The starting design was a 116-residue nanobody (VHH), modelled against a bacterial DUF6429 domain-containing protein. All the structures and binding effects described here were predicted by computation, and none was measured.

The target sequence, which may be one domain of the protein: MSEPEIDTDRIDEAVLALMFLTLHREYDEDWSPWRAWKSFDWDALGRLHGQDLIHDPVNKAKSVVLTAEGRQRCEDAFYRLFGKGEG

The starting nanobody: EVQLVESGGGLVQPGRSLTLSCAASGFTFSTAFPGWYRQAPGKQRELVAAIFLLLTDYADSVKGRFTISRDNAKNSIYLQMNSLRPEDTALYYCAAKNLGRLEYYWGQGTQVTVSS

Here is the predicted structure of the unmutated complex.
């Protein structure tokens, strides 16, 4: 009996897209880095870190810091996956 | 029109408690990322507590003393502040991020002053 094939790239894209929902900064200032809550699968977080889209997620914080590329891609992925068409 | 209205601020002695409330109209907290921020004189506005779905998080300086909660029926969030200290003195803002946009709505703020 074989297991179904799983496209982890699509999983990781969905996880990154969902980070947009809690995208925030600790200080309401331009120098404060963007963060998102990280209540997701640890393997997906590890792969996103390996792609330099988030900083190291392994710590006691409930949020992870997004890199500049990660911040932009989380927004782009969110609209691509969940955005409705133009009216 | 989106409006966030805070209440419950005041002058209290150190060690005492206060509960802040924030009622929203024009959008729904259950479909947003809401939280409490504060700004002390001469300081930047900083995140104090946030709630999303079943999860909460707090600034390190308030962990164990402050509790955020949400009442979806009243479209409101609350901040229970226990063991208040002089350094908690600040203007406290209710805020919420729109889930579909990187856009925050802010209330006008409610003053909390902790002094002898």
């Amino acid at each position: 009996m074989s297991e179904p094939e799983i496209d982890t790239d699509r999983i990781d894209e969905a996880v990154l897209a969902l980070m947009f929902l809690t995208l925030h900064r600790e200080y309401d200032e331009d120098w404060s880095p963007w963060r998102a809550w990280k209540s997701f699968d640890w393997d997906a977080l590890g792969r996103l870190h390996g792609q330099d889209l988030i900083h190291d997620p392994v710590n006691k914080a409930k949020s992870v810091v997004l890199t500049a590329e990660g911040r932009q891609r989380c927004e782009d992925a969110f609209y691509r996956l969940f955005g409705k068409g133009e009216g | 029109e989106v409006q966030l209205v805070e209440s419950g601020g005041g002058l209290v002695q150190p060690g005492r408690s206060l509960t802040l409330s924030c009622a929203a109209s024009g959008f729904t907290f259950s479909t947003a990322f809401p939280g409490w921020y504060r700004q002390a004189p001469g300081k930047q506005r900083e995140l104090v507590a946030a709630i999303f779905l079943l999860l909460t998080d707090y600034a390190d300086s308030v962990k164990g003393r402050f509790t955020i909660s949400r009442d979806n029926a009243k479209n409101s969030i609350y901040l229970q502040m226990n063991s208040l200290r002089p350094e908690d003195t600040a203007l406290y803002y209710c805020a919420a991020k729109n889930l579909g946009r990187l856009e925050y709505y802010w209330g006008q703020g409610t003053q909390v002053t902790v002094s002898s």

Residues are numbered sequentially along each chain, not by an antibody scheme. The nanobody's F33 in CDR1 and F52, L55 and D57 in CDR2 gathered around W37, on a strand of the target. CDR3 lay against target residues F20 to H24, where a helix gives way to a loop, and also reached target W34 and Y79. Farther along that loop, the nanobody's framework residues R45 and L47 made backbone-to-backbone hydrogen bonds with target D28 and E26.

Each round was compared with the parent sequence, meaning the best design up to that point.

## Round 1: F33L

Computed against the parent sequence, F33L was strongly negative for binding. In CDR1, F33 had rested against target T22, H24 and W37, and with leucine there the nanobody could not be placed reliably. Leucine is still hydrophobic, but it is smaller and lacks the flat ring that probably suited the target's histidine and tryptophan. F33 stayed.

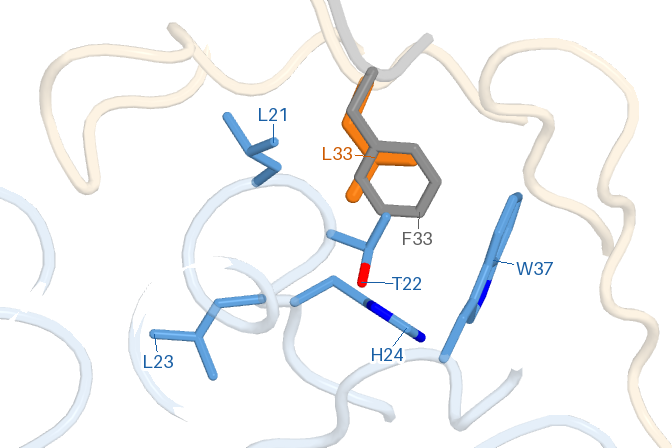
F33L beside target T22, H24 and W37, with the old side chain in gray, the new one in orange and target residues in blue. Dashes in these pictures mark polar contacts in a single prediction; the description keeps to bonds found in a majority of the models.

## Round 2: D57I

For D57I, the model expected binding to fall. The CDR2 aspartate had sat against target W37 and K62, while the variant had no dependable pose. Isoleucine might seem a good neighbor for tryptophan, but the substitution removed a negative charge near the target's lysine, which may have mattered more. It was not kept.

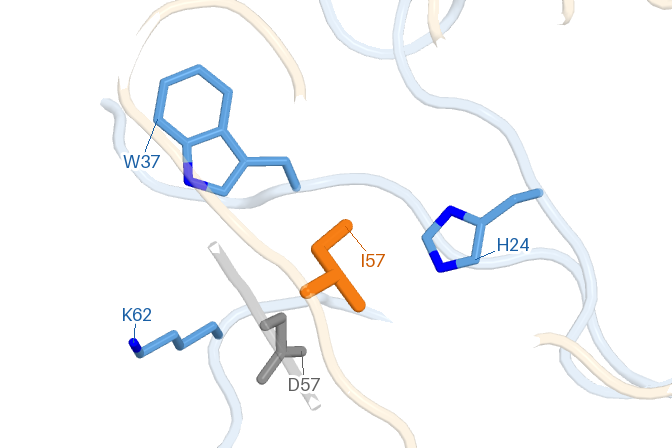
D57I with target H24, W37 and K62.

## Round 3: L99F

Predicted binding after L99F was worse than that of the parent sequence. L99 in CDR3 had made a hydrophobic contact with L21, at the end of a target helix. The variant's placement was uncertain, so it is only an inference that the larger, more rigid ring fitted poorly there. Leucine remained.

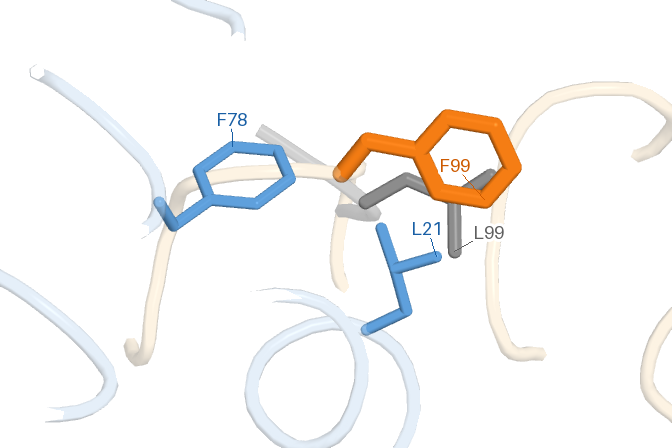
L99F with target L21 and F78.

## Round 4: L55H

L55H came out strongly negative for computed binding relative to the parent sequence. This CDR2 leucine had leaned on target W37, and the histidine variant gave no trustworthy complex. A polar, mostly uncharged ring may have lost that hydrophobic contact without offering anything in return. The parent sequence was unchanged.

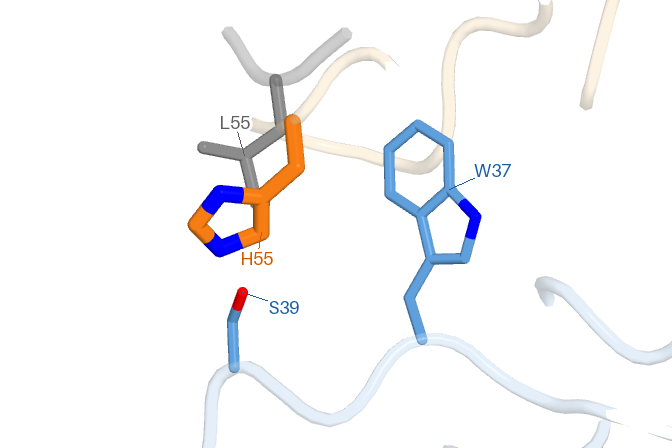
L55H laid onto the parent's pose, with target W37 and S39.

## Round 5: L55E+Y104F

For L55E+Y104F, the model expected binding to rise, and both substitutions entered the parent sequence. In CDR2, E55 kept the contact with target W37 and also reached target K62, forming a salt bridge. Glutamate plausibly suits this spot because its methylene groups can lie against a ring while its charged tip meets the lysine.

In CDR3, F104 still touched target H24 but lacked the tyrosine's hydrogen bond to the backbone of target L23. Elsewhere, nanobody Q44 lost contact with target W31, and nanobody T56 lost its backbone hydrogen bond to target K62. The salt bridge is an appealing explanation for the net gain, but neither substitution was tested alone.

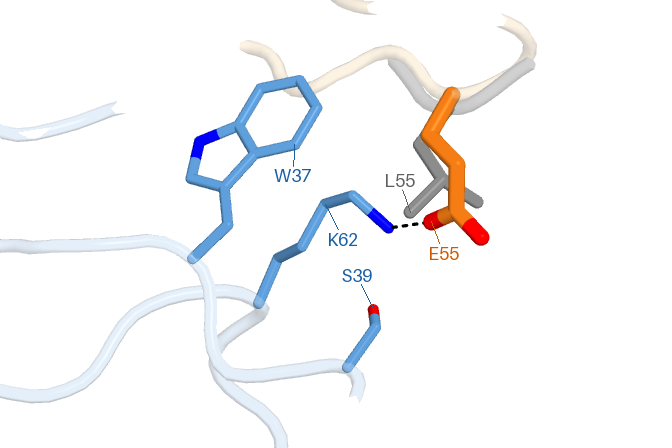
L55E with target W37, S39 and K62.

## Round 6: L99Y

Predicted binding after L99Y was far worse than that of the parent sequence. Leucine had contacted target L21, whereas tyrosine left the complex without a convincing arrangement. Together with the phenylalanine result, this suggested little room for an aromatic ring, and tyrosine's hydroxyl would add both length and polarity. The substitution was dropped.

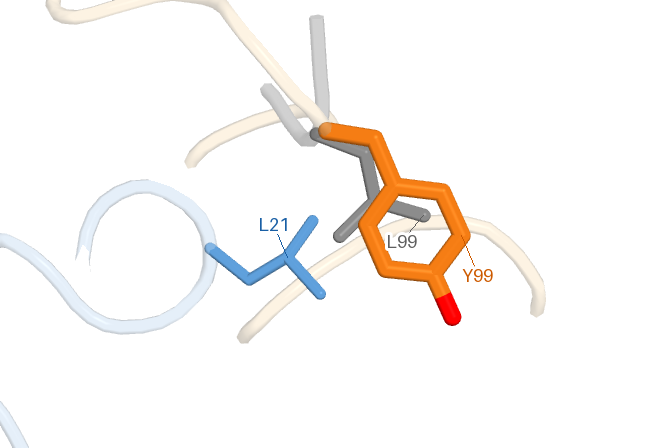
L99Y with target L21.

## Round 7: E55G+R101L

Computed against the parent sequence, E55G+R101L was heavily unfavorable for binding and was set aside. E55 had engaged target W37 and K62, while R101 in CDR3 had only grazed target F20 and Y79. No reliable pose emerged. Glycine can supply neither the packing nor the salt bridge, which makes it the likelier culprit, although losing the arginine could also have contributed.

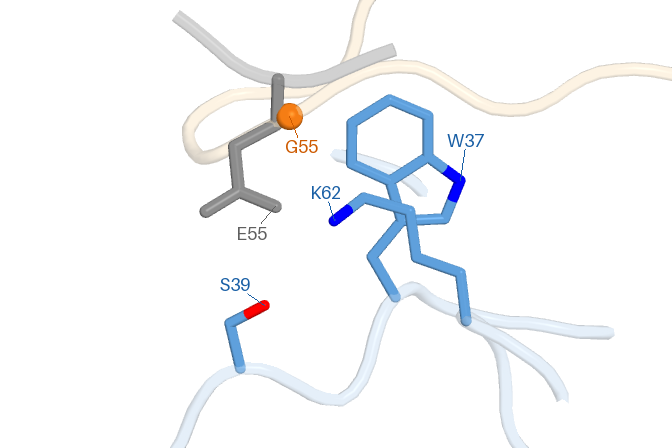
E55G laid onto the parent's pose, with target W37, S39 and K62.

## Round 8: K97R

For K97R, the model expected stronger binding, and the substitution was carried forward. The CDR3 lysine had hydrogen-bonded to the backbone of target F20 and rested on target L23. Arginine bonded to the backbones of both and lay against F20. The nanobody's framework residue Y37 also gained a hydrogen bond to the backbone of target R25.

The end of a helix often leaves backbone carbonyls exposed. Arginine carries the same charge as lysine, but its broad guanidinium group can probably span those acceptors more effectively.

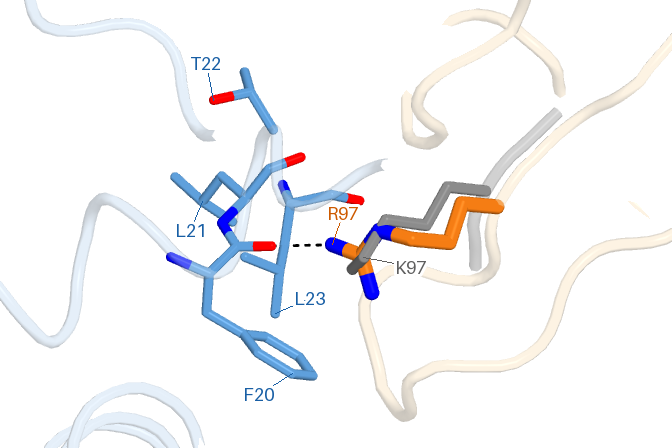
K97R with target F20, L21, T22 and L23.

## Round 9: F33D

Modelled binding after F33D was far weaker than that of the parent sequence. The ring that had met target T22, H24 and W37 was gone, and the nanobody's position became uncertain. Aspartate is short and costly to shield from water, so it was probably a poor occupant of this aromatic patch. F33 was retained.

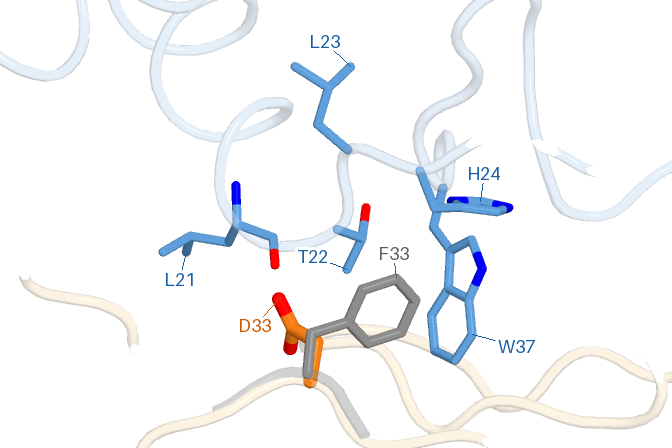
F33D laid onto the parent's pose, near target T22, H24 and W37.

## Round 10: F29L+T31N

F29L+T31N was strongly negative for computed binding compared with the parent sequence, and neither substitution was kept. These CDR1 residues had made no consistent contact with the target, and the variant could not be placed with confidence, so contacts did not explain the result. One possibility is that the pair disturbed the loop that presents the nanobody's F33.

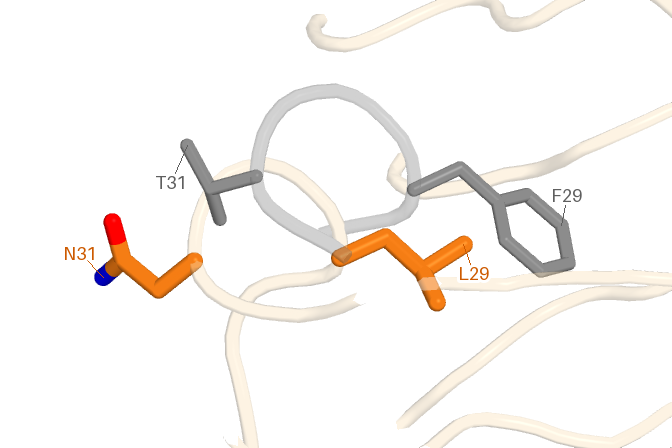
F29L+T31N, with no target residue close enough to be drawn.

## Round 11: R97H

For R97H, the model expected binding to fall sharply. Arginine had hydrogen-bonded to the target backbone at F20 and L23, and the histidine variant yielded no credible pose. Histidine is shorter and usually neutral, so it probably lacked the reach and charge that lysine and arginine both offered. R97 stayed.

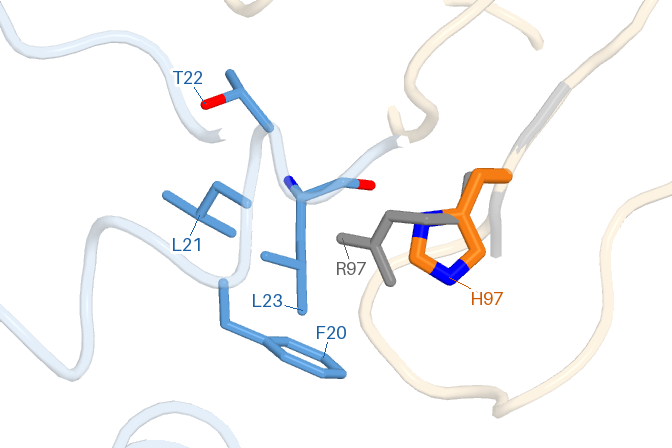
R97H laid onto the parent's pose, with target F20, L21, T22 and L23.

## Round 12: P34S

Predicted binding after P34S was better than that of the parent sequence, and this variant became the new parent. Neither proline nor serine at this CDR1 position made lasting contact with the target, and nanobody R97 lost its packing against target F20, so the contacts did not account for the gain. Replacing proline frees the backbone and restores an amide hydrogen, which may have helped the neighboring F33 settle.

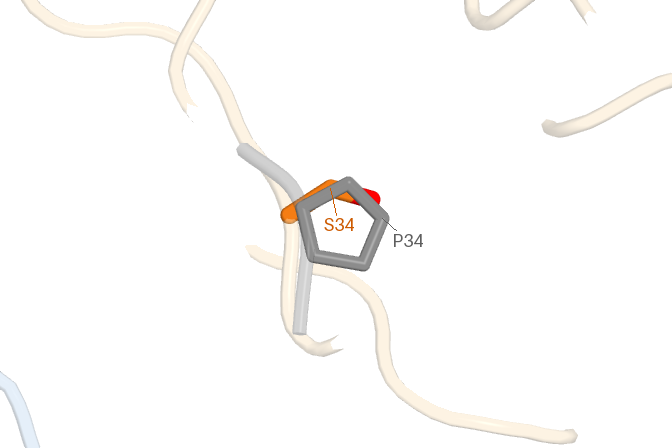
P34S, with no target residue near enough to be shown.

## Round 13: F52I

Computed against the parent sequence, F52I was a large setback for binding. F52 in CDR2 had touched target L21, T22 and W37, and isoleucine kept T22 and W37 but no longer reached L21. Nanobody T56 regained its backbone hydrogen bond to target K62, apparently without making up the difference. The ring's breadth seemed to matter, and F52 was kept.

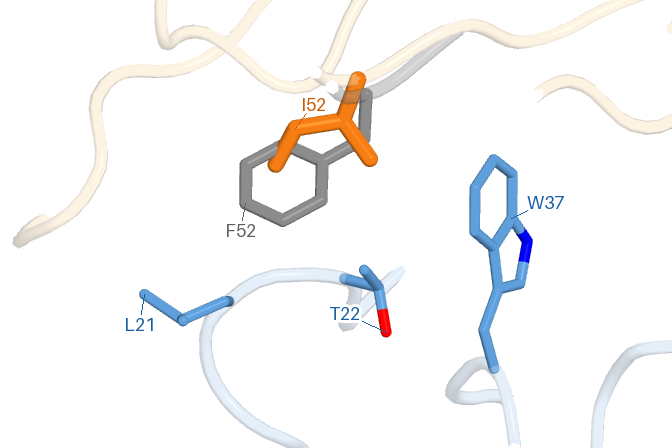
F52I with target L21, T22 and W37.

## Round 14: L99G

For L99G, the model expected binding to hold, so the parent sequence stood. Where leucine had pressed against target L21, glycine only brushed target F20, L21 and F78. Nanobody R97 also lost its hydrogen bond to the backbone of target L23. Since removing the side chain made so little difference, the aromatic variants had more likely suffered from added bulk than from the loss of leucine.

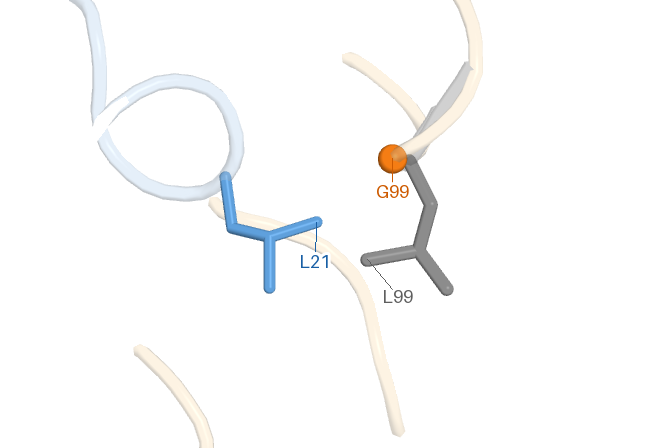
L99G with target L21.

## Round 15: L99V

Predicted binding after L99V was on par with that of the parent sequence. Valine preserved the contact with target L21, while nanobody Q44 lost its contact with target W31. This fitted the picture of a position that accepted smaller side chains without gaining from them. The substitution was not carried forward.

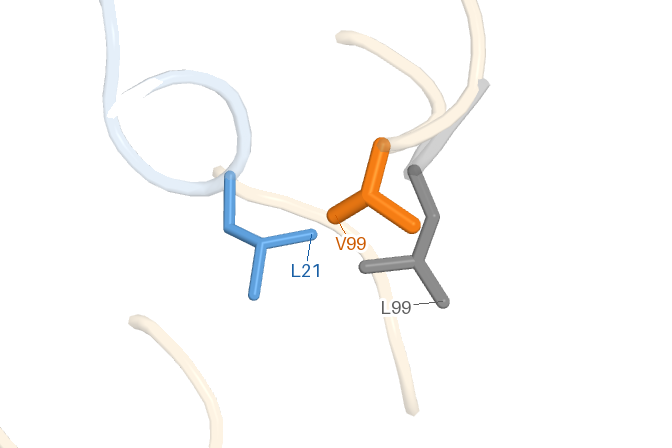
L99V with target L21.

## Round 16: F33N

Relative to the parent sequence, F33N was strongly negative for computed binding and was discarded. Asparagine merely skimmed target L21, T22 and L23, giving up the ring's packing against target T22, H24 and W37. Nanobody F104 picked up a contact with target W34, but nanobody E55 lost its packing and salt bridge with target K62, and Q44 parted from target W31.

Because asparagine is neutral, charge alone was unlikely to explain the earlier aspartate result. What the leucine, aspartate and asparagine variants shared was the loss of a large aromatic ring.

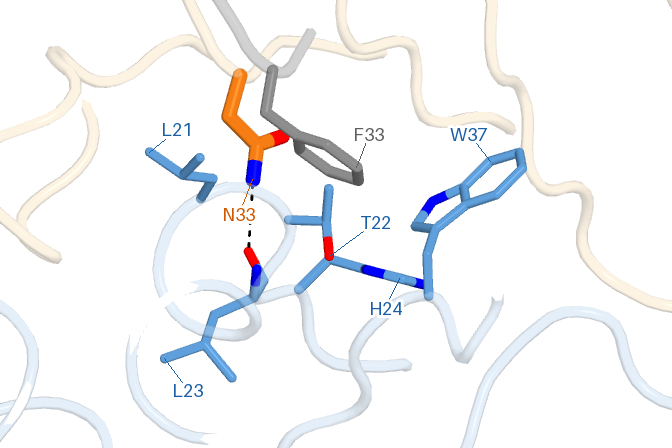
F33N with target L21, T22, L23, H24 and W37.

## Round 17: L102I

For L102I, the model expected binding to stay about level. Both side chains at this CDR3 position nestled against target F20, L23 and W34. That hydrophobic patch appeared to accept either branching pattern, and the parent sequence kept its leucine.

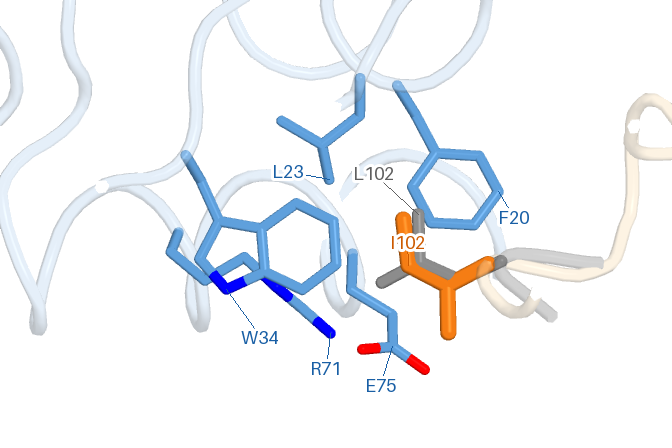
L102I with target F20, L23, W34, R71 and E75.

## The final design

The best design overall was the one from round 12, carrying P34S+L55E+K97R+Y104F. It was predicted to bind far better than the starting design, and its interface was modelled with confidence.

The final sequence: EVQLVESGGGLVQPGRSLTLSCAASGFTFSTAFSGWYRQAPGKQRELVAAIFLLETDYADSVKGRFTISRDNAKNSIYLQMNSLRPEDTALYYCAARNLGRLEFYWGQGTQVTVSS

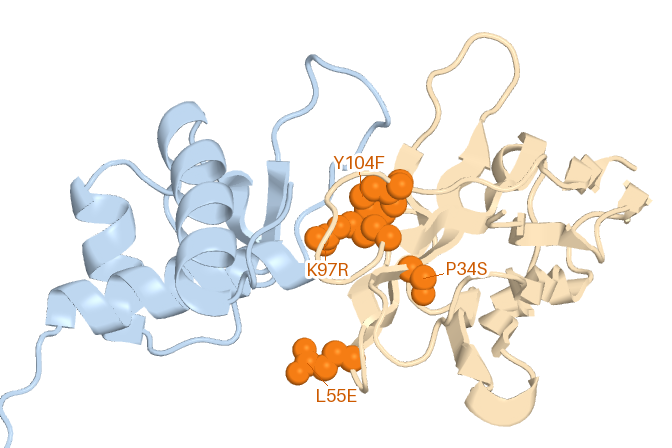
The whole final complex, with the target in pale blue, the nanobody in pale orange and the side chains that differ from the start as orange spheres.

## What this target wants from a binder

Around target T22 and W37, the predictions favored phenylalanine at nanobody positions 33 and 52, where even hydrophobic replacements were costly. Beside target W37 and K62, they favored acidic side chains: aspartate at 57 and glutamate at 55, although the glutamate's benefit was seen only together with F104. At nanobody position 97 they favored a long, positively charged hydrogen-bond donor, and arginine in the final model reached the backbone of target F20, L21 and L23.

Either leucine or isoleucine served at nanobody position 102, and serine was preferred to proline at 34 despite making no steady contact. The framework's backbone pairing with target E26 and D28 was present in both the starting and final models, though no substitution tested it.

The predictions argued against aromatic bulk at nanobody position 99, histidine at 55 or 97, and the pairs E55G+R101L and F29L+T31N. Most consistently, they argued against trading the rings at 33 and 52 for smaller side chains.